Target, a multi-sensor hybrid histidine kinase from Spirosomataceae (possibly a single domain): MSSTNEPSSGNSVWVVDDNKEAAFTLSMLLKIKGYQVSTYYSGQDALEAAERQQPDAVVLDLGMPGIDGYDTCRLLRQRPRGADVLVIALSGYGKEEDIRQSFESGFNAHLVKPVDLVRLIELLENSAPAN

Starting design, a 78-residue minibinder: EPELIIENLSEEEPKEEVEKALKEGRNVIVVITPDGDEKRFTFGLADLSKESLRKVAEELREQLSKVLDEVKVELYLN

Predicted complex (target, then binder):
Amino acid sequence: MSSTNEPSSGNSVWVVDDNKEAAFTLSMLLKIKGYQVSTYYSGQDALEAAERQQPDAVVLDLGMPGIDGYDTCRLLRQRPRGADVLVIALSGYGKEEDIRQSFESGFNAHLVKPVDLVRLIELLENSAPAN
Amino acid sequence: EPELIIENLSEEEPKEEVEKALKEGRNVIVVITPDGDEKRFTFGLADLSKESLRKVAEELREQLSKVLDEVKVELYLN
């Protein structure tokens, strides 16, 4: 049975990045565009929140200390209905190996920093429910 | 308390919210964007240095100008 990776309709987005300046900036951009944003500064904090809530999308930095973004995504995918979440990777590099590793970890998309707001919105909008 | 607070105001309310945040020792960033014939005020409260907030403001102006006309970013620093 193929898993459905179709994200649910909505505007709940998590930003997960240990760099507080980057997390704040991206969270403000998304809030200004009308998303409901929750911000976490570590994979641990995001995973703890995931015990009680599930967003429509997660924008997740790969290079976090402690639990990195690859492991965070893998663990999010293991939760009930974890396949329904749109998970977007953020990296400092656009190396083909890093991109491939992100998809192997369960990410739906990969963006290279600095994040282009136009491209990010396109990804989030494409998560709207299909017919 | 959350580090980021968004209030989408169709009227000018930033003075009291800014004054409250400053009295609490917080720095404030306010982004002003078009909302039809009105302006939308978006507040950010951050536990960031003044230098970091200036960088944030520059990035917000740059990124938002790609998708919106007439973006203003104001900083209120303790």
């Amino acid at each position: 049975m193929s898993s459905t990776n179709e994200p649910s309709s909505g505007n709940s987005v998590w930003v997960v990045d240990d760099n507080k300046e980057a997390a704040f900036t991206l969270s403000m951009l998304l809030k200004i565009k009308g998303y409901q944003v929750s911000t976490y500064y570590s994979g641990q904090d995001a995973l703890e929140a995931a015990e009680r809530q599930q967003p429509d999308a997660v924008v997740l930095d790969l290079g976090m200390p402690g639990i990195d973004g690859y492991d965070t995504c893998r663990l999010l995918r293991q939760r009930p209905r974890g396949a329904d979440v749109l998970v977007i990777a953020l990296s400092g590099y656009g190396k083909e190996e890093d991109i491939r590793q992100s998809f192997e970890s369960g990410f739906n998309a990969h963006l290279v920093k600095p994040v282009d707001l136009v491209r990010l919105i396109e990804l989030l909008e494409n998560s709207a429910p299909a017919n | 308390e959350p580090e980021l607070i968004i209030e989408n105001l169709s009227e000018e309310e930033p003075k009291e919210e800014v004054e409250k945040a400053l009295k609490e020792g917080r720095n404030v960033i306010v982004v002003i964007t078009p909302d039809g014939d009105e302006k939308r005020f978006t507040f950010g409260l951050a536990d960031l240095s003044k230098e970091s907030l200036r960088k944030v403001a520059e990035e917000l102006r740059e990124q938002l100008s790609k998708v919106l006309d007439e973006v203003k970013v104001e900083l209120y620093l303790n």

The site centred on a target helix presenting hydrophobic F24, M28, L29 and I32 among polar K20, E21, T25, K31 and K33, with V115 to V118 alongside. The binder covered it with three strands, a loop and its second helix. All structures and outcomes were computed rather than measured, so the effects on binding, however plausible, remain predictions.

E3G/G44V/L64I greatly weakened predicted affinity relative to the starting design. On the binder's third strand, V44 settled against target F24 and M28, which glycine had only grazed. Binder I64 kept leucine's contacts with target L29 and I32, while G3 lost a marginal contact with target Y41. Elsewhere, binder T42 left target I32 and binder L48 left target E21. The valine may have crowded the interface, but it was not tested alone.

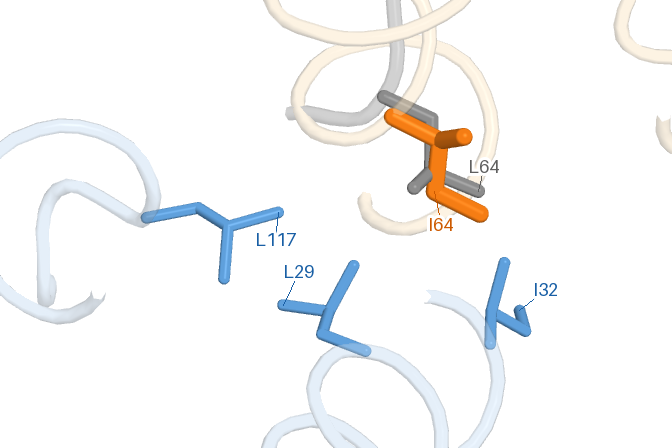
Binder L64I with target L29, I32 and L117, showing the old side chain in gray, the new one in orange and target residues in blue. These views use one predicted model apiece and draw its polar contacts as dashes; the text goes by what most predictions agree on, which may be fewer bonds.

L4I weakened the modelled interaction. In the binder's first strand, leucine had rested on target F24, whereas isoleucine found no stable partner. Binder I6 also lost target K31, and binder I29 lost target F24. Branching closer to the backbone probably spoiled the fit despite the similar hydrophobicity.

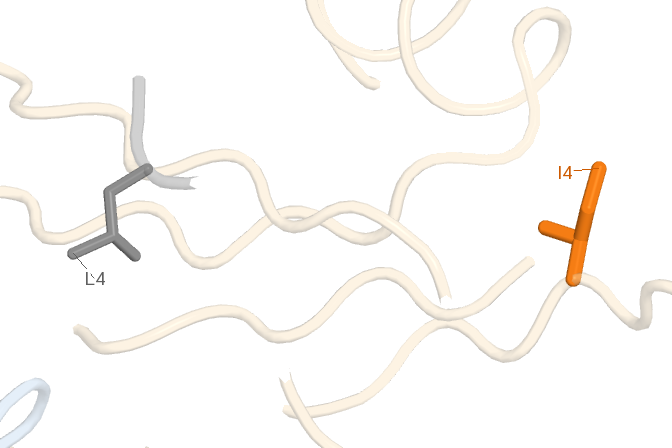
Binder L4I, with the old binder superimposed on the new pose and no target residue near enough to draw.

E3R/L4F/L48K was a loss for predicted binding. Binder F4 still met target F24, while R3 lost the faint contact with target Y41. Binder loop residue L48 had lain against target K20, E21 and F24, but lysine only brushed F24. Binder A46 also left that ring, although V56 gained target E21. A charged side chain may have covered this hydrophobic edge poorly.

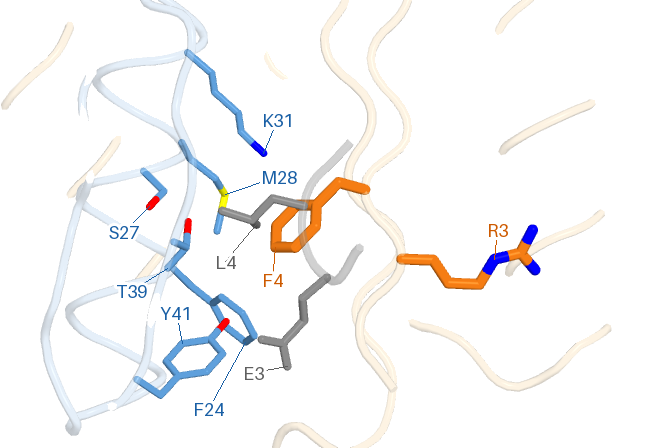
Binder L4F and E3R with target F24, S27, M28, K31, T39 and Y41.

Once D37L was made, the computed interaction was severely undermined. Neither aspartate nor leucine in this binder loop made lasting contact with the target, so the contacts did not explain the result.

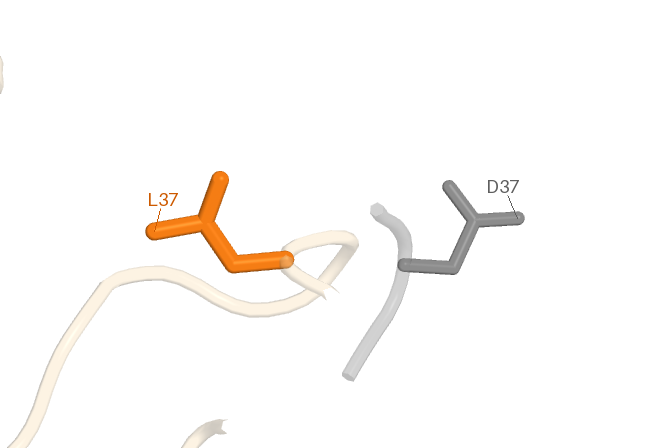
Binder D37L, with the old binder overlaid on the new pose and no target residue within drawing range.

L48I/L60E/Q63R sharply lowered predicted affinity, and the binder could not be placed reliably. Previously, binder L48 had covered target F24, L60 in the second helix had rested on target M28 and L29, and Q63 had hydrogen-bonded to the target backbone at V115 and L117. Burying a carboxylate at position 60 was a plausible cause, though the other edits could have contributed.

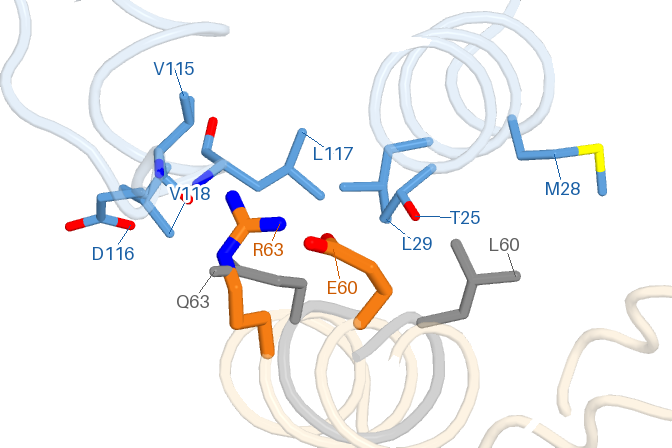
Binder Q63R and L60E, overlaid on the earlier design's pose, with target T25, M28, L29 and V115 to V118.

L45S/L48R/V67I greatly weakened the modelled interaction. Binder S45 lost a light touch on target F24, and R48 kept that ring but not target K20 or E21. In the second helix, binder I67 added target L117 and V118 to its contact with K33. The binder shifted, bringing its K39 and F41 onto target I32 while its I29 and A46 left target F24 and its T42 left target I32. The new contacts apparently did not compensate.

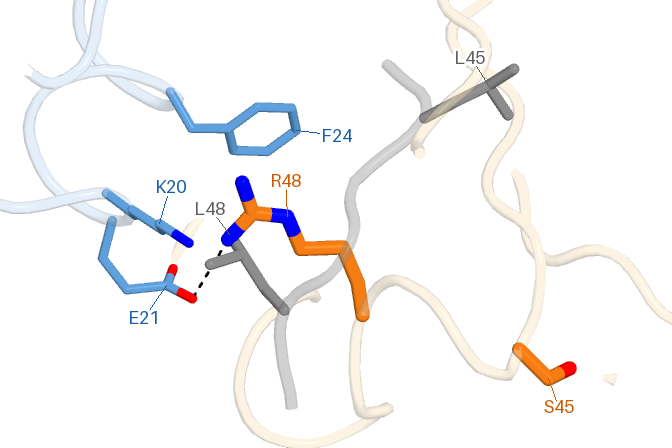
Binder L48R and L45S with target K20, E21 and F24.

L60W was a large loss for predicted binding. Tryptophan retained leucine's contacts with target M28 and L29 and added T25. Binder V67 and L68 gained contacts at one end of the interface, but at the other, binder I29 and A46 lost target F24 and binder L48 lost target K20. The bulky ring probably wedged the surfaces apart where leucine had fitted.

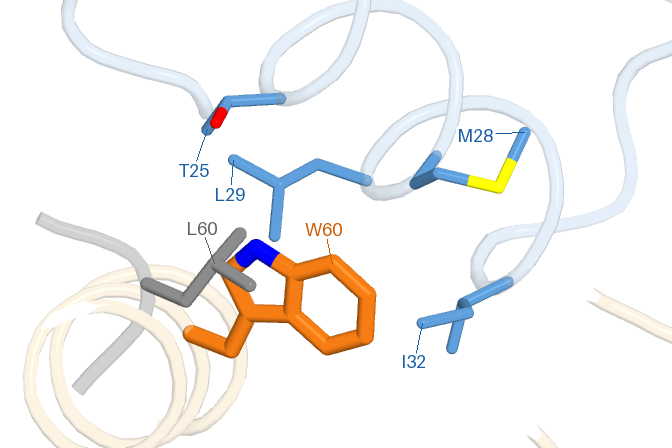
Binder L60W with target T25, M28, L29 and I32.

With K66H, the computed interaction was undermined. Near the end of the binder's second helix, lysine had formed a salt bridge with target D116 and leaned on V118. Histidine, shorter and mostly neutral, did neither. The pose moved, engaging binder F41 and F43 but pulling L4 and I29 off target F24, which suggested that the lysine helped set the binder's position.

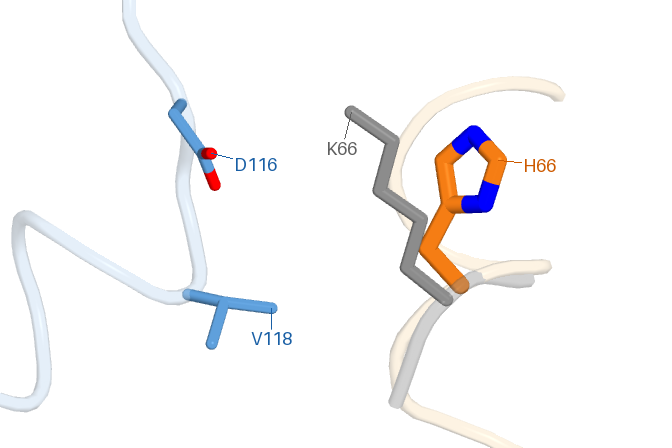
Binder K66H with target D116 and V118.

I29L/L48V/L60M markedly reduced predicted affinity. Binder position 29, on the second strand, lost target F24, and the shorter V48 reached only target E21. Binder M60 still met target M28 and L29, but the pose changed, and binder L4, I6 and T42 shed contacts. Uncovering target F24 was a likely contributor, although no single edit could be blamed.

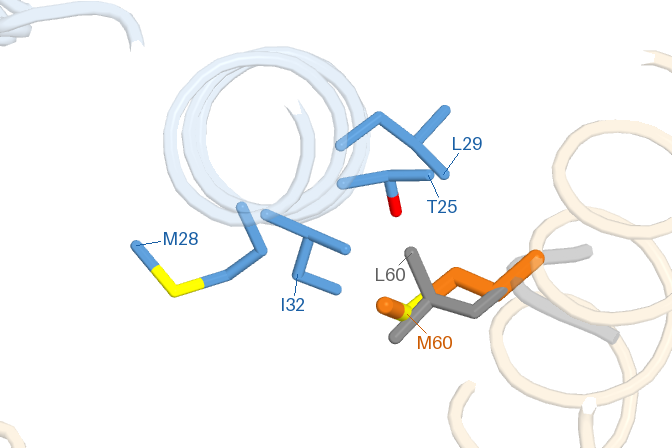
Binder L60M with target T25, M28, L29 and I32.

K55Q greatly weakened the modelled interaction. Lysine in the binder's second helix had lain against target E21, which glutamine scarcely reached. Binder V56 picked up that glutamate, but binder S52 lost its hydrogen bond to it, and binder K66 lost its salt bridge to target D116. A positive charge beside target E21 may have steadied the whole helix.

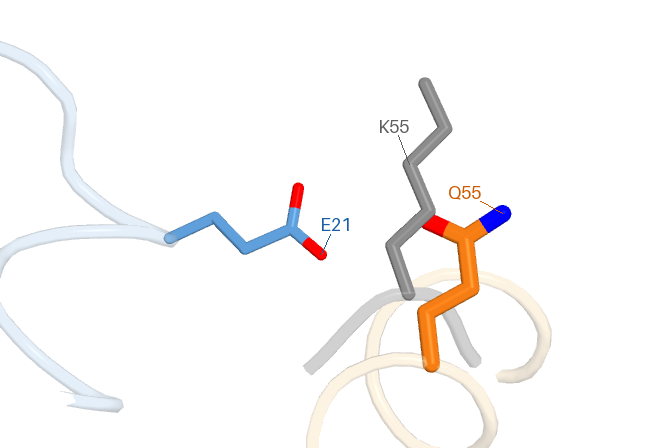
Binder K55Q with target E21.

P14I was a gain for predicted binding and was carried forward, replacing the start as the best design so far. Neither residue at this position in the binder's first helix had a persistent target contact. The benefit was therefore presumably indirect, perhaps through the binder's own fold.

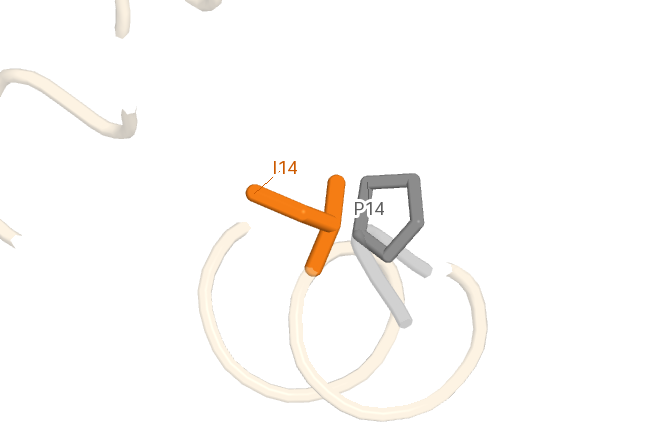
Binder P14I, with no target residue close enough to be shown.

Once I29L/R40Y/L60E was added to the P14I design, the computed interaction was severely undermined, and no dependable pose emerged. Before the edits, binder I29 had touched target F24 and M28, binder R40 had hydrogen-bonded to the backbone of target I32, and binder L60 had covered target M28 and L29. Both designs containing L60E thus lacked a reliable pose, consistent with a penalty for burying charge, though neither isolated it.

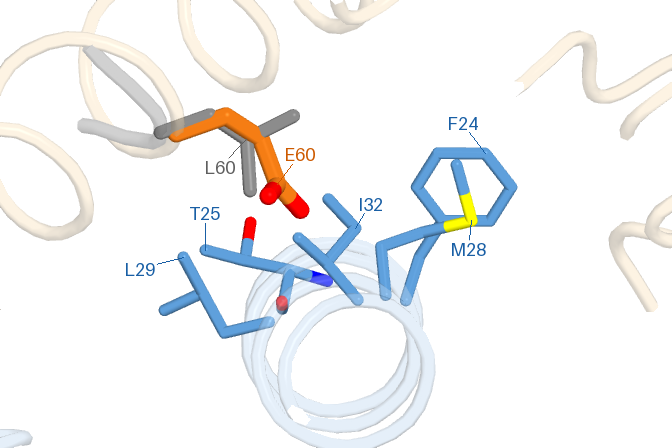
Binder L60E with target F24, T25, M28, L29 and I32.

E3Y/T42S/A46K left predicted affinity far below that of the best design so far. Binder Y3 gained packing against target F24 and a hydrogen bond to T39. On the third strand, however, binder S42 lost threonine's contacts with target M28 and I32, and K46 lost alanine's contact with target F24. The close fit of these small side chains may have mattered more than the additions at the edge.

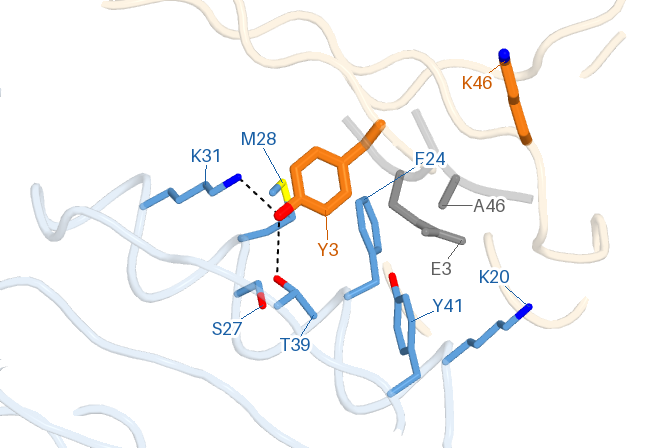
Binder E3Y and A46K with target residues including K20, F24, T39 and Y41.

N8E/F41W/L68Y strengthened the modelled interaction, and all three edits joined P14I in the best design so far. In the loop after the binder's second helix, leucine had only skimmed target I32, whereas tyrosine lay against both I32 and K33. Binder E8 came into light contact with the oppositely charged target K31, and W41, like the phenylalanine before it, had no stable target partner. Binder K66 lost target V118. The tyrosine offered the clearest explanation, since its ring suits both isoleucine and the aliphatic part of lysine, but its contribution was not isolated.

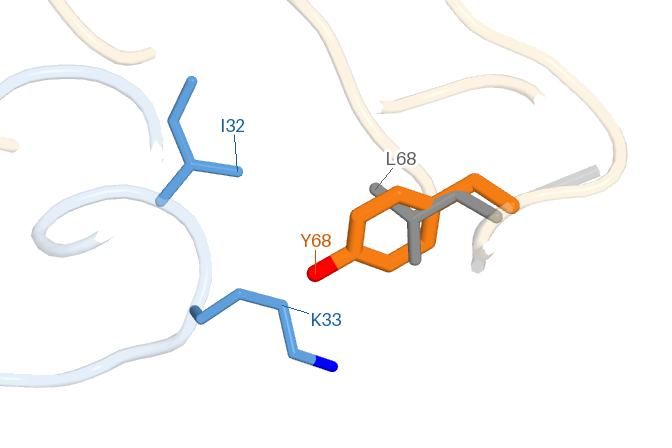
Binder L68Y with target I32 and K33.

T42R/F43I/L60F was a loss for predicted binding against that new best. Binder R42 gave up target M28 and hydrogen-bonded to the backbone of target I32, while binder R40 lost its own bond there. Binder position 43 remained marginal. Binder F60 added target T25, as tryptophan had, while binder V56 lost T25 and binder L53 lost target F24. The larger residues appeared to displace existing contacts.

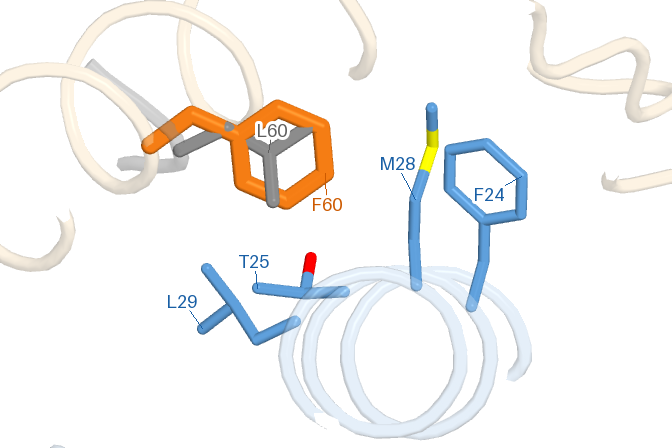
Binder L60F with target F24, T25, M28 and L29.

With A46V/Q63R/L64F, the computed interaction was weaker than in the best design so far. Binder V46 stayed on target F24, and F64 added target L117. Binder R63 kept the backbone hydrogen bond to target V115 and reached P114, but lost both its bond to L117 and its packing there. The salt bridge from binder K66 also disappeared, binder L53 left target F24, and binder Y68 left target K33. Glutamine's amide, which both donates and accepts hydrogen bonds, probably matched this backbone better than arginine.

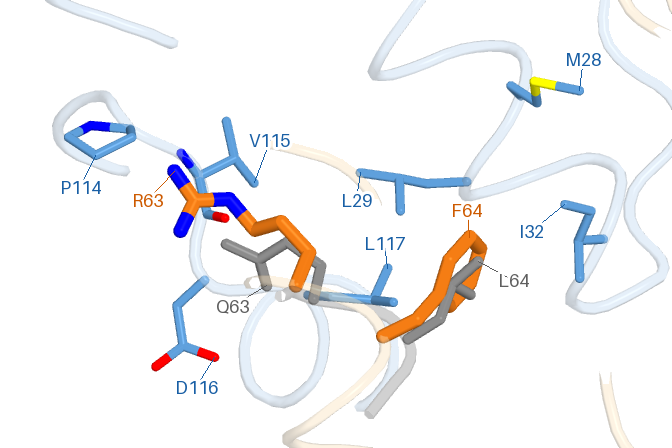
Binder Q63R and L64F with target M28, L29, I32 and P114 to L117.

The best design overall carried N8E/P14I/F41W/L68Y, had a confidently modelled interface and was predicted to bind better than the start: EPELIIEELSEEEIKEEVEKALKEGRNVIVVITPDGDEKRWTFGLADLSKESLRKVAEELREQLSKVYDEVKVELYLN

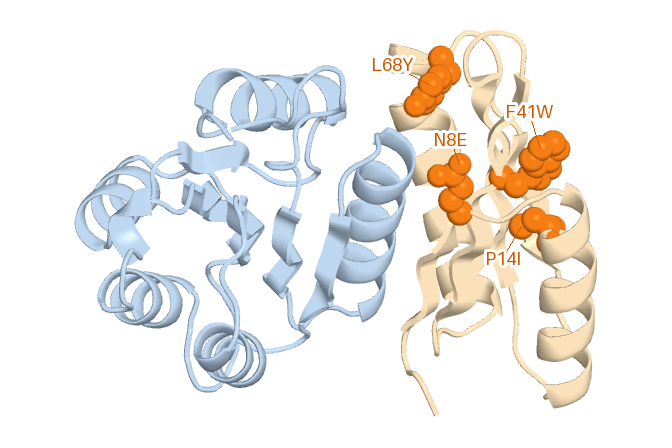
The whole final complex, with the target in pale blue, the binder in pale orange and side chains that differ from the start as orange spheres.

Taken together, the predictions favored a close hydrophobic cover over the target helix. Binder L4, I29, A46, L48, L53 and V56 surrounded target F24, while binder I6, V31, T42, L60 and L64 covered target M28, L29 and I32. Leucine was preferred to isoleucine at position 4 and to tryptophan at position 60. Around this core, the favored polar contacts were binder S52 and K55 at target E21, binder K66 at target D116, and binder Q63 and R40 on the target backbone. Tyrosine at binder position 68 extended the cover as part of a favorable combination.

The predictions disfavored uncovering target F24, adding bulk at binder position 60, or exchanging K55 or K66 for the largely neutral residues tried. Combined edits also argued, less directly, against charge at position 60 and against replacing L48 or Q63. New contacts were no guarantee of a predicted gain when established ones were lost, and positions outside the interface mattered too, with isoleucine favored over proline at binder position 14 and aspartate over leucine at position 37.